User: The target is a CopG family transcriptional regulator from Gammaproteobacteria.

Target sequence: MGVSKAYRVQIYPPRQVHILLKELAKESGQTVSKTAVSLIEQALNNDSTLLEIRNVQVDQKEIYQQLINLISINVATTDFLLKKTCSEDEMAEAKQVISARTNALREYFIGGAENGND

Starting binder: SIELNPDPEFAEDLARLVDEFLAELNSPDAGDPFEIYDRYMSKLYELVEKNPSLDNIIVYQELATAMIMALARRVLQ

Backbone model:
């Protein structure tokens, strides 16, 4: 984590891998994270497919975080508009309607891959 | 009551904006999809803010959700 620019990735290695990483880090005088990065870099130098997979996984995590932030903004904005417009009882009903329609919409997008040619 | 009766002109204007968003988002030469989303969401918010009836807010939220789901499909492929 001490390098000048690094993207955060969280991994969950099996216990056996974790133990080996700790031993290699101790022998090299490096952190476990730097040791893991060095081994991944060595593997990727010998296999370009693994490099492509790693880059896709990092990009997707940051994209998920951006999407979650946008969802949070939409929820807060809707809550603000409802609080200005309706009573507490009306707001509770509105939230139930929103939830039901959101679930129906999610089902449509998850199941609606038919607009691709396959 | 669960049935929605939004103002018809409001609902039509929102649907048009969402269609324009989808067309631009899925264009082969589209720019940053997050910038496109932000620009069209600002337009949707302006419309609902001017006419914030309960039913209009619910429709706004439904369409905002559809826009995020379309954005997610575009960026997570």
């Amino acid at each position: 984590m001490g390098v000048s620019k690094a993207y955060r990735v969280q991994i969950y290695p099996p216990r056996q891998v974790h133990i080996l990483l700790k031993e290699l880090a101790k022998e090299s005088g490096q952190t476990v994270s730097k040791t893991a990065v060095s081994l991944i870099e060595q593997a990727l130098n010998n296999d370009s497919t693994l490099l492509e997979i790693r880059n896709v996984q990092v990009d997707q995590k940051e994209i998920y975080q951006q999407l979650i932030n946008l969802i949070s903004i939409n929820v807060a904005t809707t809550d603000f508009l409802l609080k200005k417009t309706c009573s507490e009882d009306e707001m509770a009903e509105a939230k139930q309607v929103i939830s039901a329609r959101t679930n129906a919409l999610r089902e449509y997008f998850i199941g609606g891959a038919e607009n691709g040619n396959d | 009551s669960i049935e929605l009766n939004p103002d018809p002109e409001f609902a039509e204007d929102l649907a048009r904006l969402v269609d324009e968003f989808l067309a631009e988002l899925n264009s082969p030469d589209a720019g940053d999809p997050f910038e496109i989303y932000d620009r069209y969401m600002s337009k949707l918010y302006e419309l609902v803010e001017k006419n914030p009836s309960l039913d209009n807010i619910i429709v706004y939220q439904e369409l905002a959700t559809a826009m995020i789901m379309a954005l997610a499909r575009r960026v997570l492929q």

All structures and outcomes here are computed predictions, with nothing measured in a lab.

For the first round, assess whether the binder edit F34N damages binding.

Advisor: It does; predicted binding suffers. F34, in the binder's second helix, lies against target Q66, L67 and L70, whereas the smaller, polar asparagine only grazes Q66. Losing that nonpolar cover is the likely cost. The hydrogen bond to target N74 also shifts from binder Y37 to T65. The starting design remains the incumbent.

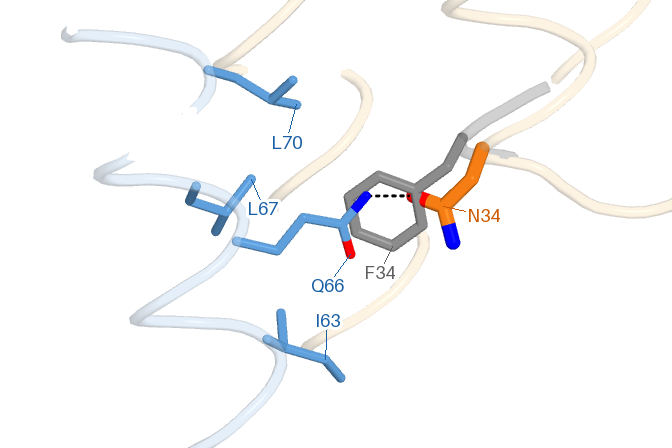
F34N beside target I63, Q66, L67 and L70, with the old side chain gray, the new one orange and target residues blue. These views use one predicted model apiece and draw its polar contacts as dashes; the text counts only contacts that most of the models share.

User: With I57M, would the binder hold the target more firmly?

Advisor: No, less firmly, by prediction. Both side chains reach target L81, L82 and T85 from the third helix, but binder Y37 loses its hydrogen bond to target N74, and binder I68 leaves target L70. Branched isoleucine may seat the helix better than flexible methionine. I57 stays.

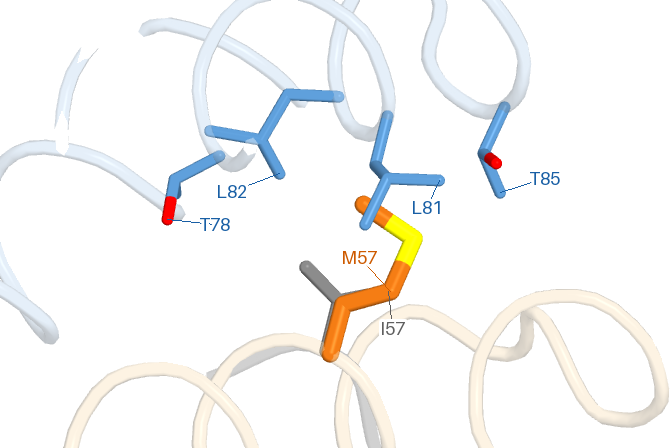
I57M with target T78, L81, L82 and T85.

User: Quick check on Q61M/L71M/L76Q: gain, loss, or wash?

Advisor: A predicted loss. In the third helix, M61 still meets target T78 and I98 but gives up the hydrogen bond to T78. M71 only brushes target L67 and L70, and polar Q76 abandons leucine's patch of target I63, Y64 and L67. Any of these could contribute, and none is kept.

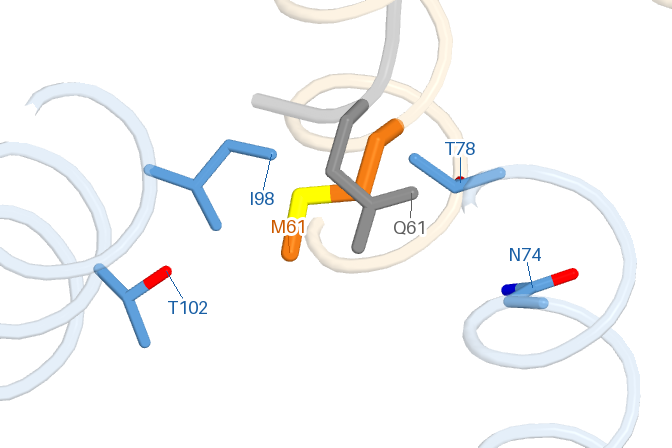
Q61M with target N74, T78, I98 and T102.

User: Would N5D/Y37E/E62I hurt how the binder sticks?

Advisor: Yes, it's predicted to hurt badly. E62I removes a salt bridge to target R101 and contact with L105. Y37E puts a charge beside nonpolar target L70, and the hydrogen bond to target N74 passes to binder T65. Loop position 5 has no lasting contact either way. The blame can't be divided, and the incumbent stands.

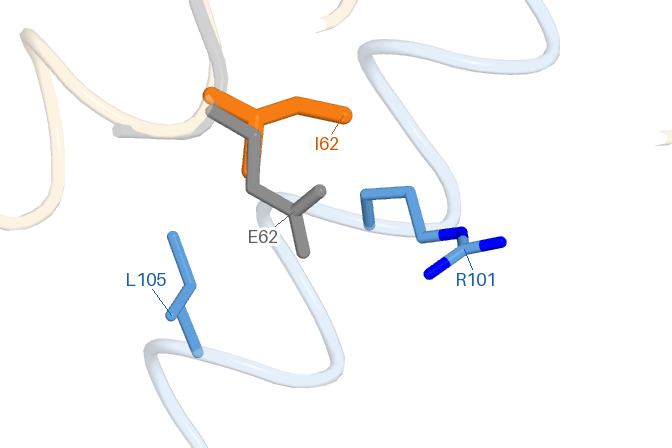
E62I with target R101 and L105.

User: Would binding be better or worse after M69L?

Advisor: Neither; it's expected to be similar. Leucine keeps methionine's contacts with target L105 and F109 and drops R106, so the nonpolar contacts seem sufficient here. M69 stays.

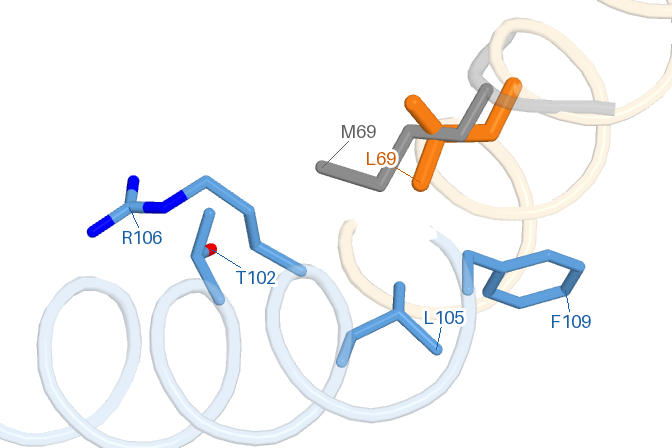
M69L with target T102, L105, R106 and F109.

User: Does the A66L variant hold on as well as before?

Advisor: Yes, just as well in the prediction. Alanine and leucine both rest on target L105, so the added bulk finds no new partner. The edit isn't carried forward.

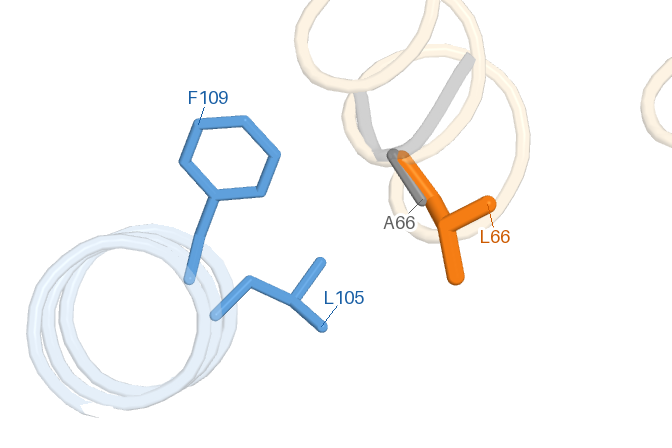
A66L with target L105 and F109.

User: Assess whether V48Q/Y60L/E62Q damages binding.

Advisor: It does; computed binding weakens. Q48 still touches target L81, but L60 scarcely reaches it and binder Y45 loses it. Neutral Q62 stays against target R101 without the salt bridge, and leaves L105. Hydrogen bonds from binder Y37 to target N74 and from the binder's P52 backbone to target T85 also go. Lost packing and charge pairing may both matter, and the set is dropped.

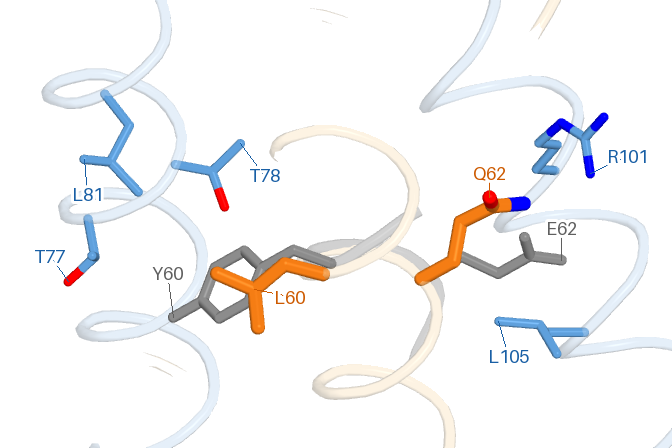
E62Q and Y60L with target T77, T78, L81, R101 and L105.

User: Would Q61N give a firmer hold?

Advisor: Yes, the modelled hold is firmer. Asparagine keeps glutamine's hydrogen bond to target T78 and its packing against T78 and I98. The contacts don't explain the gain, though a shorter amide may fit with less strain. The Q61N design becomes the incumbent.

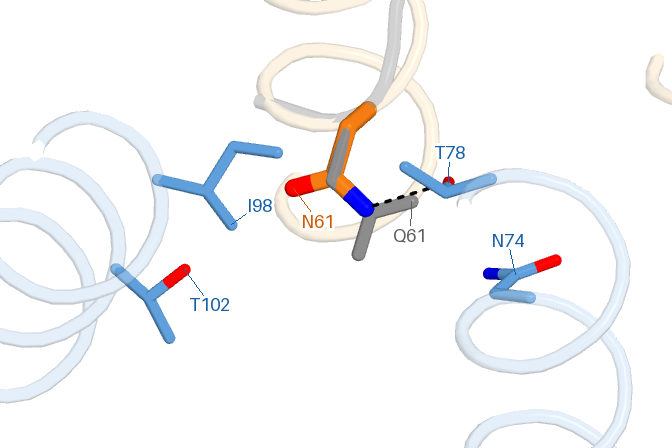
Q61N with target N74, T78, I98 and T102.

User: Is L54K a gain, a loss, or a wash?

Advisor: A predicted gain. Near the start of the third helix, leucine only skims target L82, T85, C86 and A94. Lysine settles against C86 and A94 and forms a salt bridge with target E93. A long carbon chain with a charged tip plausibly suits this mix of nonpolar and acidic neighbors. L54K joins Q61N in the incumbent.

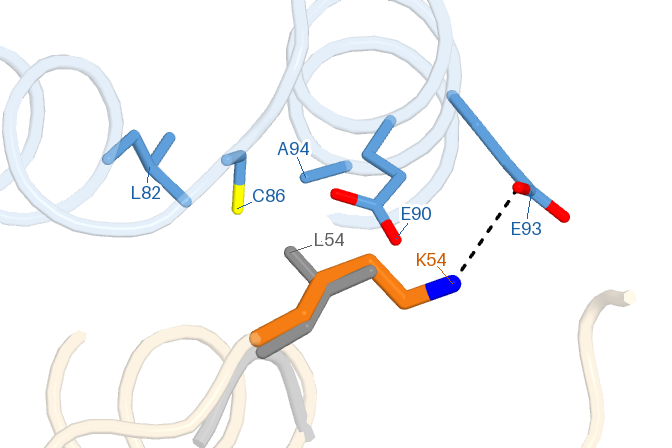
L54K with target L82, C86, E90, E93 and A94.

User: Would Y45F hurt the binder's grip?

Advisor: No, no real effect is predicted. Either ring lies against target T77 and L81 from the second helix, suggesting that the hydroxyl adds little. Binder E62 also gains packing against target R101, without evident benefit. Y45 stays.

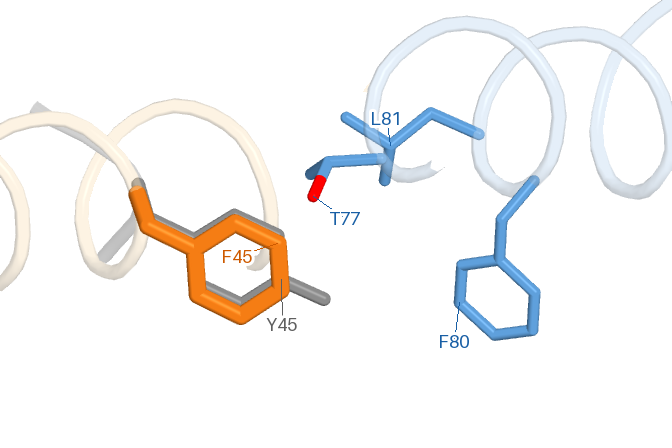
Y45F with target T77, F80 and L81.

User: Is binding better or worse after L4F/Y60I/Q77E?

Advisor: Worse, according to the prediction. Loop residue F4 meets target R101 as leucine does, and binder position 77 stays off the interface. I60 loses tyrosine's contacts with target T77 and L81, while binder Y45 and V48 also slip off L81. Binder T65 gains a hydrogen bond to target N74. Uncovering L81 is a plausible cause, though Y60I isn't tested alone. The incumbent is unchanged.

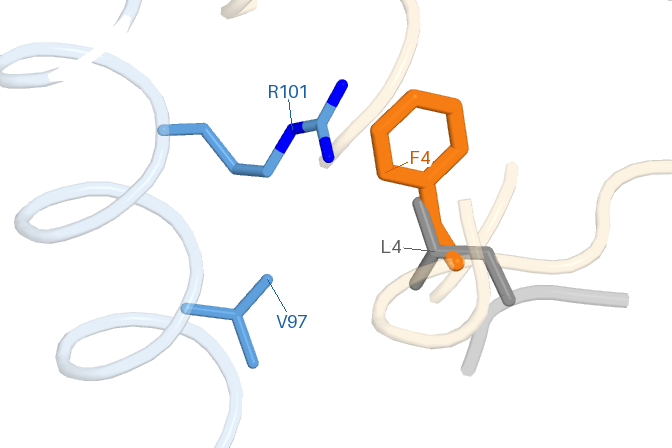
L4F with target V97 and R101.

User: Does the I68E/A72Y/L76Y variant hold on as well as the incumbent?

Advisor: No, its predicted hold is far weaker. E68 hydrogen-bonds to target N74, but leaves L70 and brings a charge beside I71. Y72 keeps alanine's contact with target L67, and Y76 trades packing against target Y64 for a hydrogen bond to its backbone. A buried charge or crowding by the rings may outweigh the new bonds. None is kept.

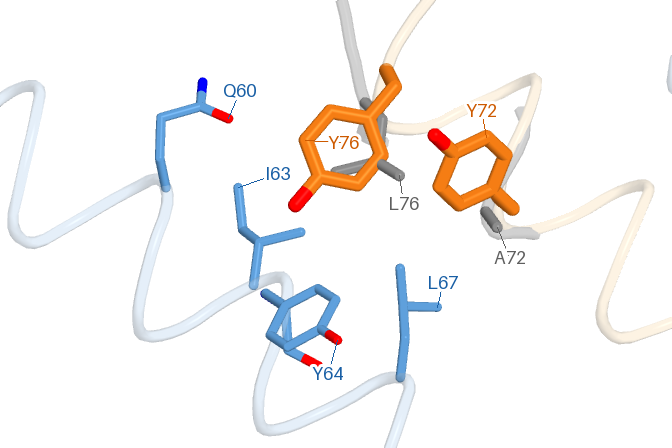
L76Y and A72Y with target Q60, I63, Y64 and L67.

User: Assess whether P52A damages binding.

Advisor: It doesn't; modelled binding is stable. In the incumbent, this loop proline makes only glancing contact with target T85, as does alanine, so little seems to be at stake. P52 stays.

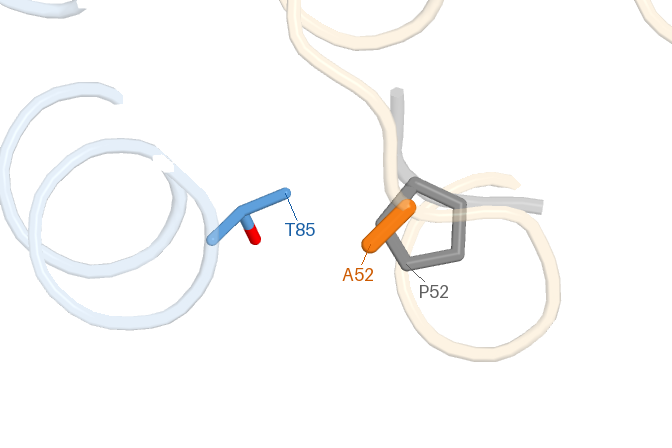
P52A with target T85.

User: With L76F, would the binder hold more firmly?

Advisor: No, about as firmly, by prediction. At the end of the third helix, phenylalanine covers target I63, Y64 and L67 just as leucine does. The patch appears to accept either hydrophobic shape, and L76 is retained.

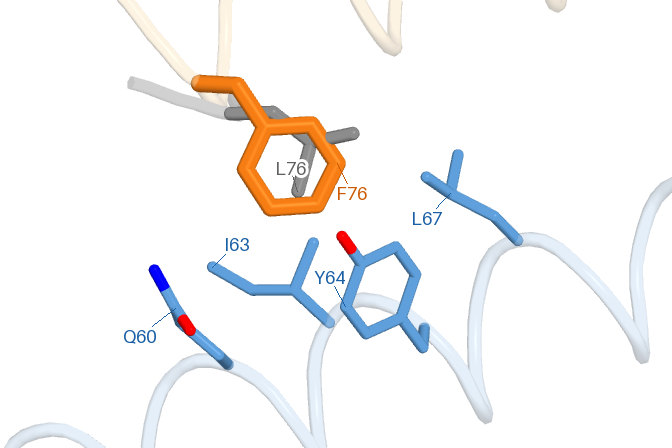
L76F with target Q60, I63, Y64 and L67.

User: Quick check on A66Y/M69W/A70S: gain, loss, or wash?

Advisor: A computed gain. Where the incumbent's A66 only grazes target L105, Y66 rests on L105 and F109. W69 gives up methionine's contact with L105, keeps target R106 and F109, and extends to I110. S70 newly brushes F109, and binder T65 gains a hydrogen bond to target N74. The aromatic rings probably cover this hydrophobic stretch more fully, though no single edit can be credited. All three enter the incumbent.

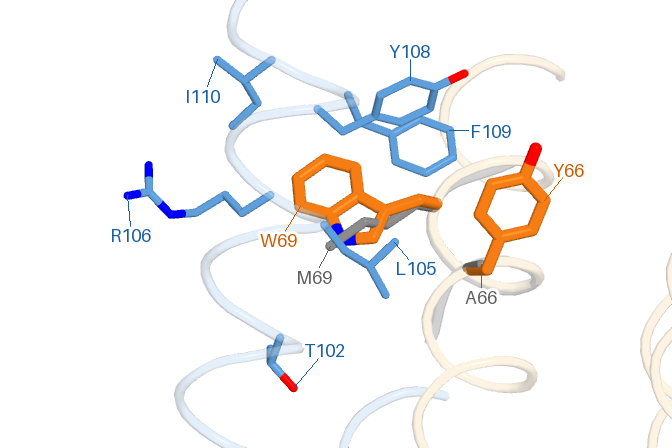
M69W and A66Y with target T102, L105, R106, Y108, F109 and I110.

User: Would W69F hurt how it sticks?

Advisor: No, little change is expected. Phenylalanine keeps target R106 and F109 and exchanges I110 for L105, apparently an even trade of nonpolar surface. W69 stays.

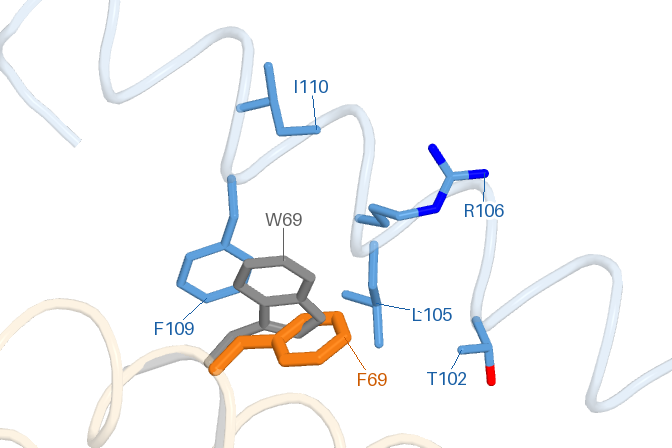
W69F with target T102, L105, R106, F109 and I110.

User: Would it bind better or worse after L71I?

Advisor: Neither; predicted binding is similar. Leucine sits against target L67, while isoleucine only skims L67 and L70, and binder I68 loses contact with target N74. That loosening seems tolerable, but the edit isn't adopted.

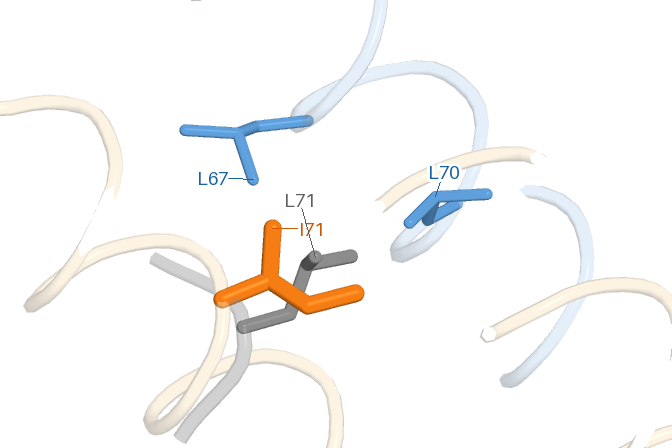
L71I with target L67 and L70.

User: Which design comes out best, and what does this target want?

Advisor: The best carries L54K/Q61N/A66Y/M69W/A70S. It is predicted to bind far better than the start, with a confidently modelled interface.

Final binder: SIELNPDPEFAEDLARLVDEFLAELNSPDAGDPFEIYDRYMSKLYELVEKNPSKDNIIVYNELATYMIWSLARRVLQ

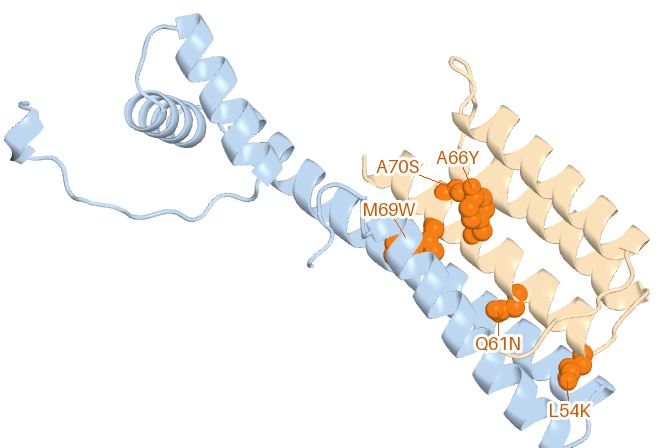
The final complex, with the target pale blue, the binder pale orange and the side chains that differ from the start as orange spheres.

The predictions favor a long hydrophobic face, built mainly on the binder's third helix. At one end, binder F34, I68 and L76 cover the target's nonpolar stretch from I63 to I71, and phenylalanine also serves at 76. In the middle, binder Y45, V48, I57 and Y60 surround target L81, with either tyrosine or phenylalanine at 45 and isoleucine preferred over methionine at 57. Farther along the target, L105 and F109 are well covered by binder Y66 and a tryptophan or phenylalanine at 69, as tested alongside S70.

The favored polar residues have specific partners: the binder's short amide N61 with target T78, positive K54 with target E93, and negative E62 with target R101. The bond from binder T65 to target N74 appears in both better and worse designs, so it is a poor guide by itself.

The predictions argue against a small polar residue at binder position 34. Combined edits also suggest, less certainly, avoiding acids at 37 and 68, glutamine at 76, paired tyrosines at 72 and 76, and loss of the ring at 60, the amide at 61 or the charge at 62.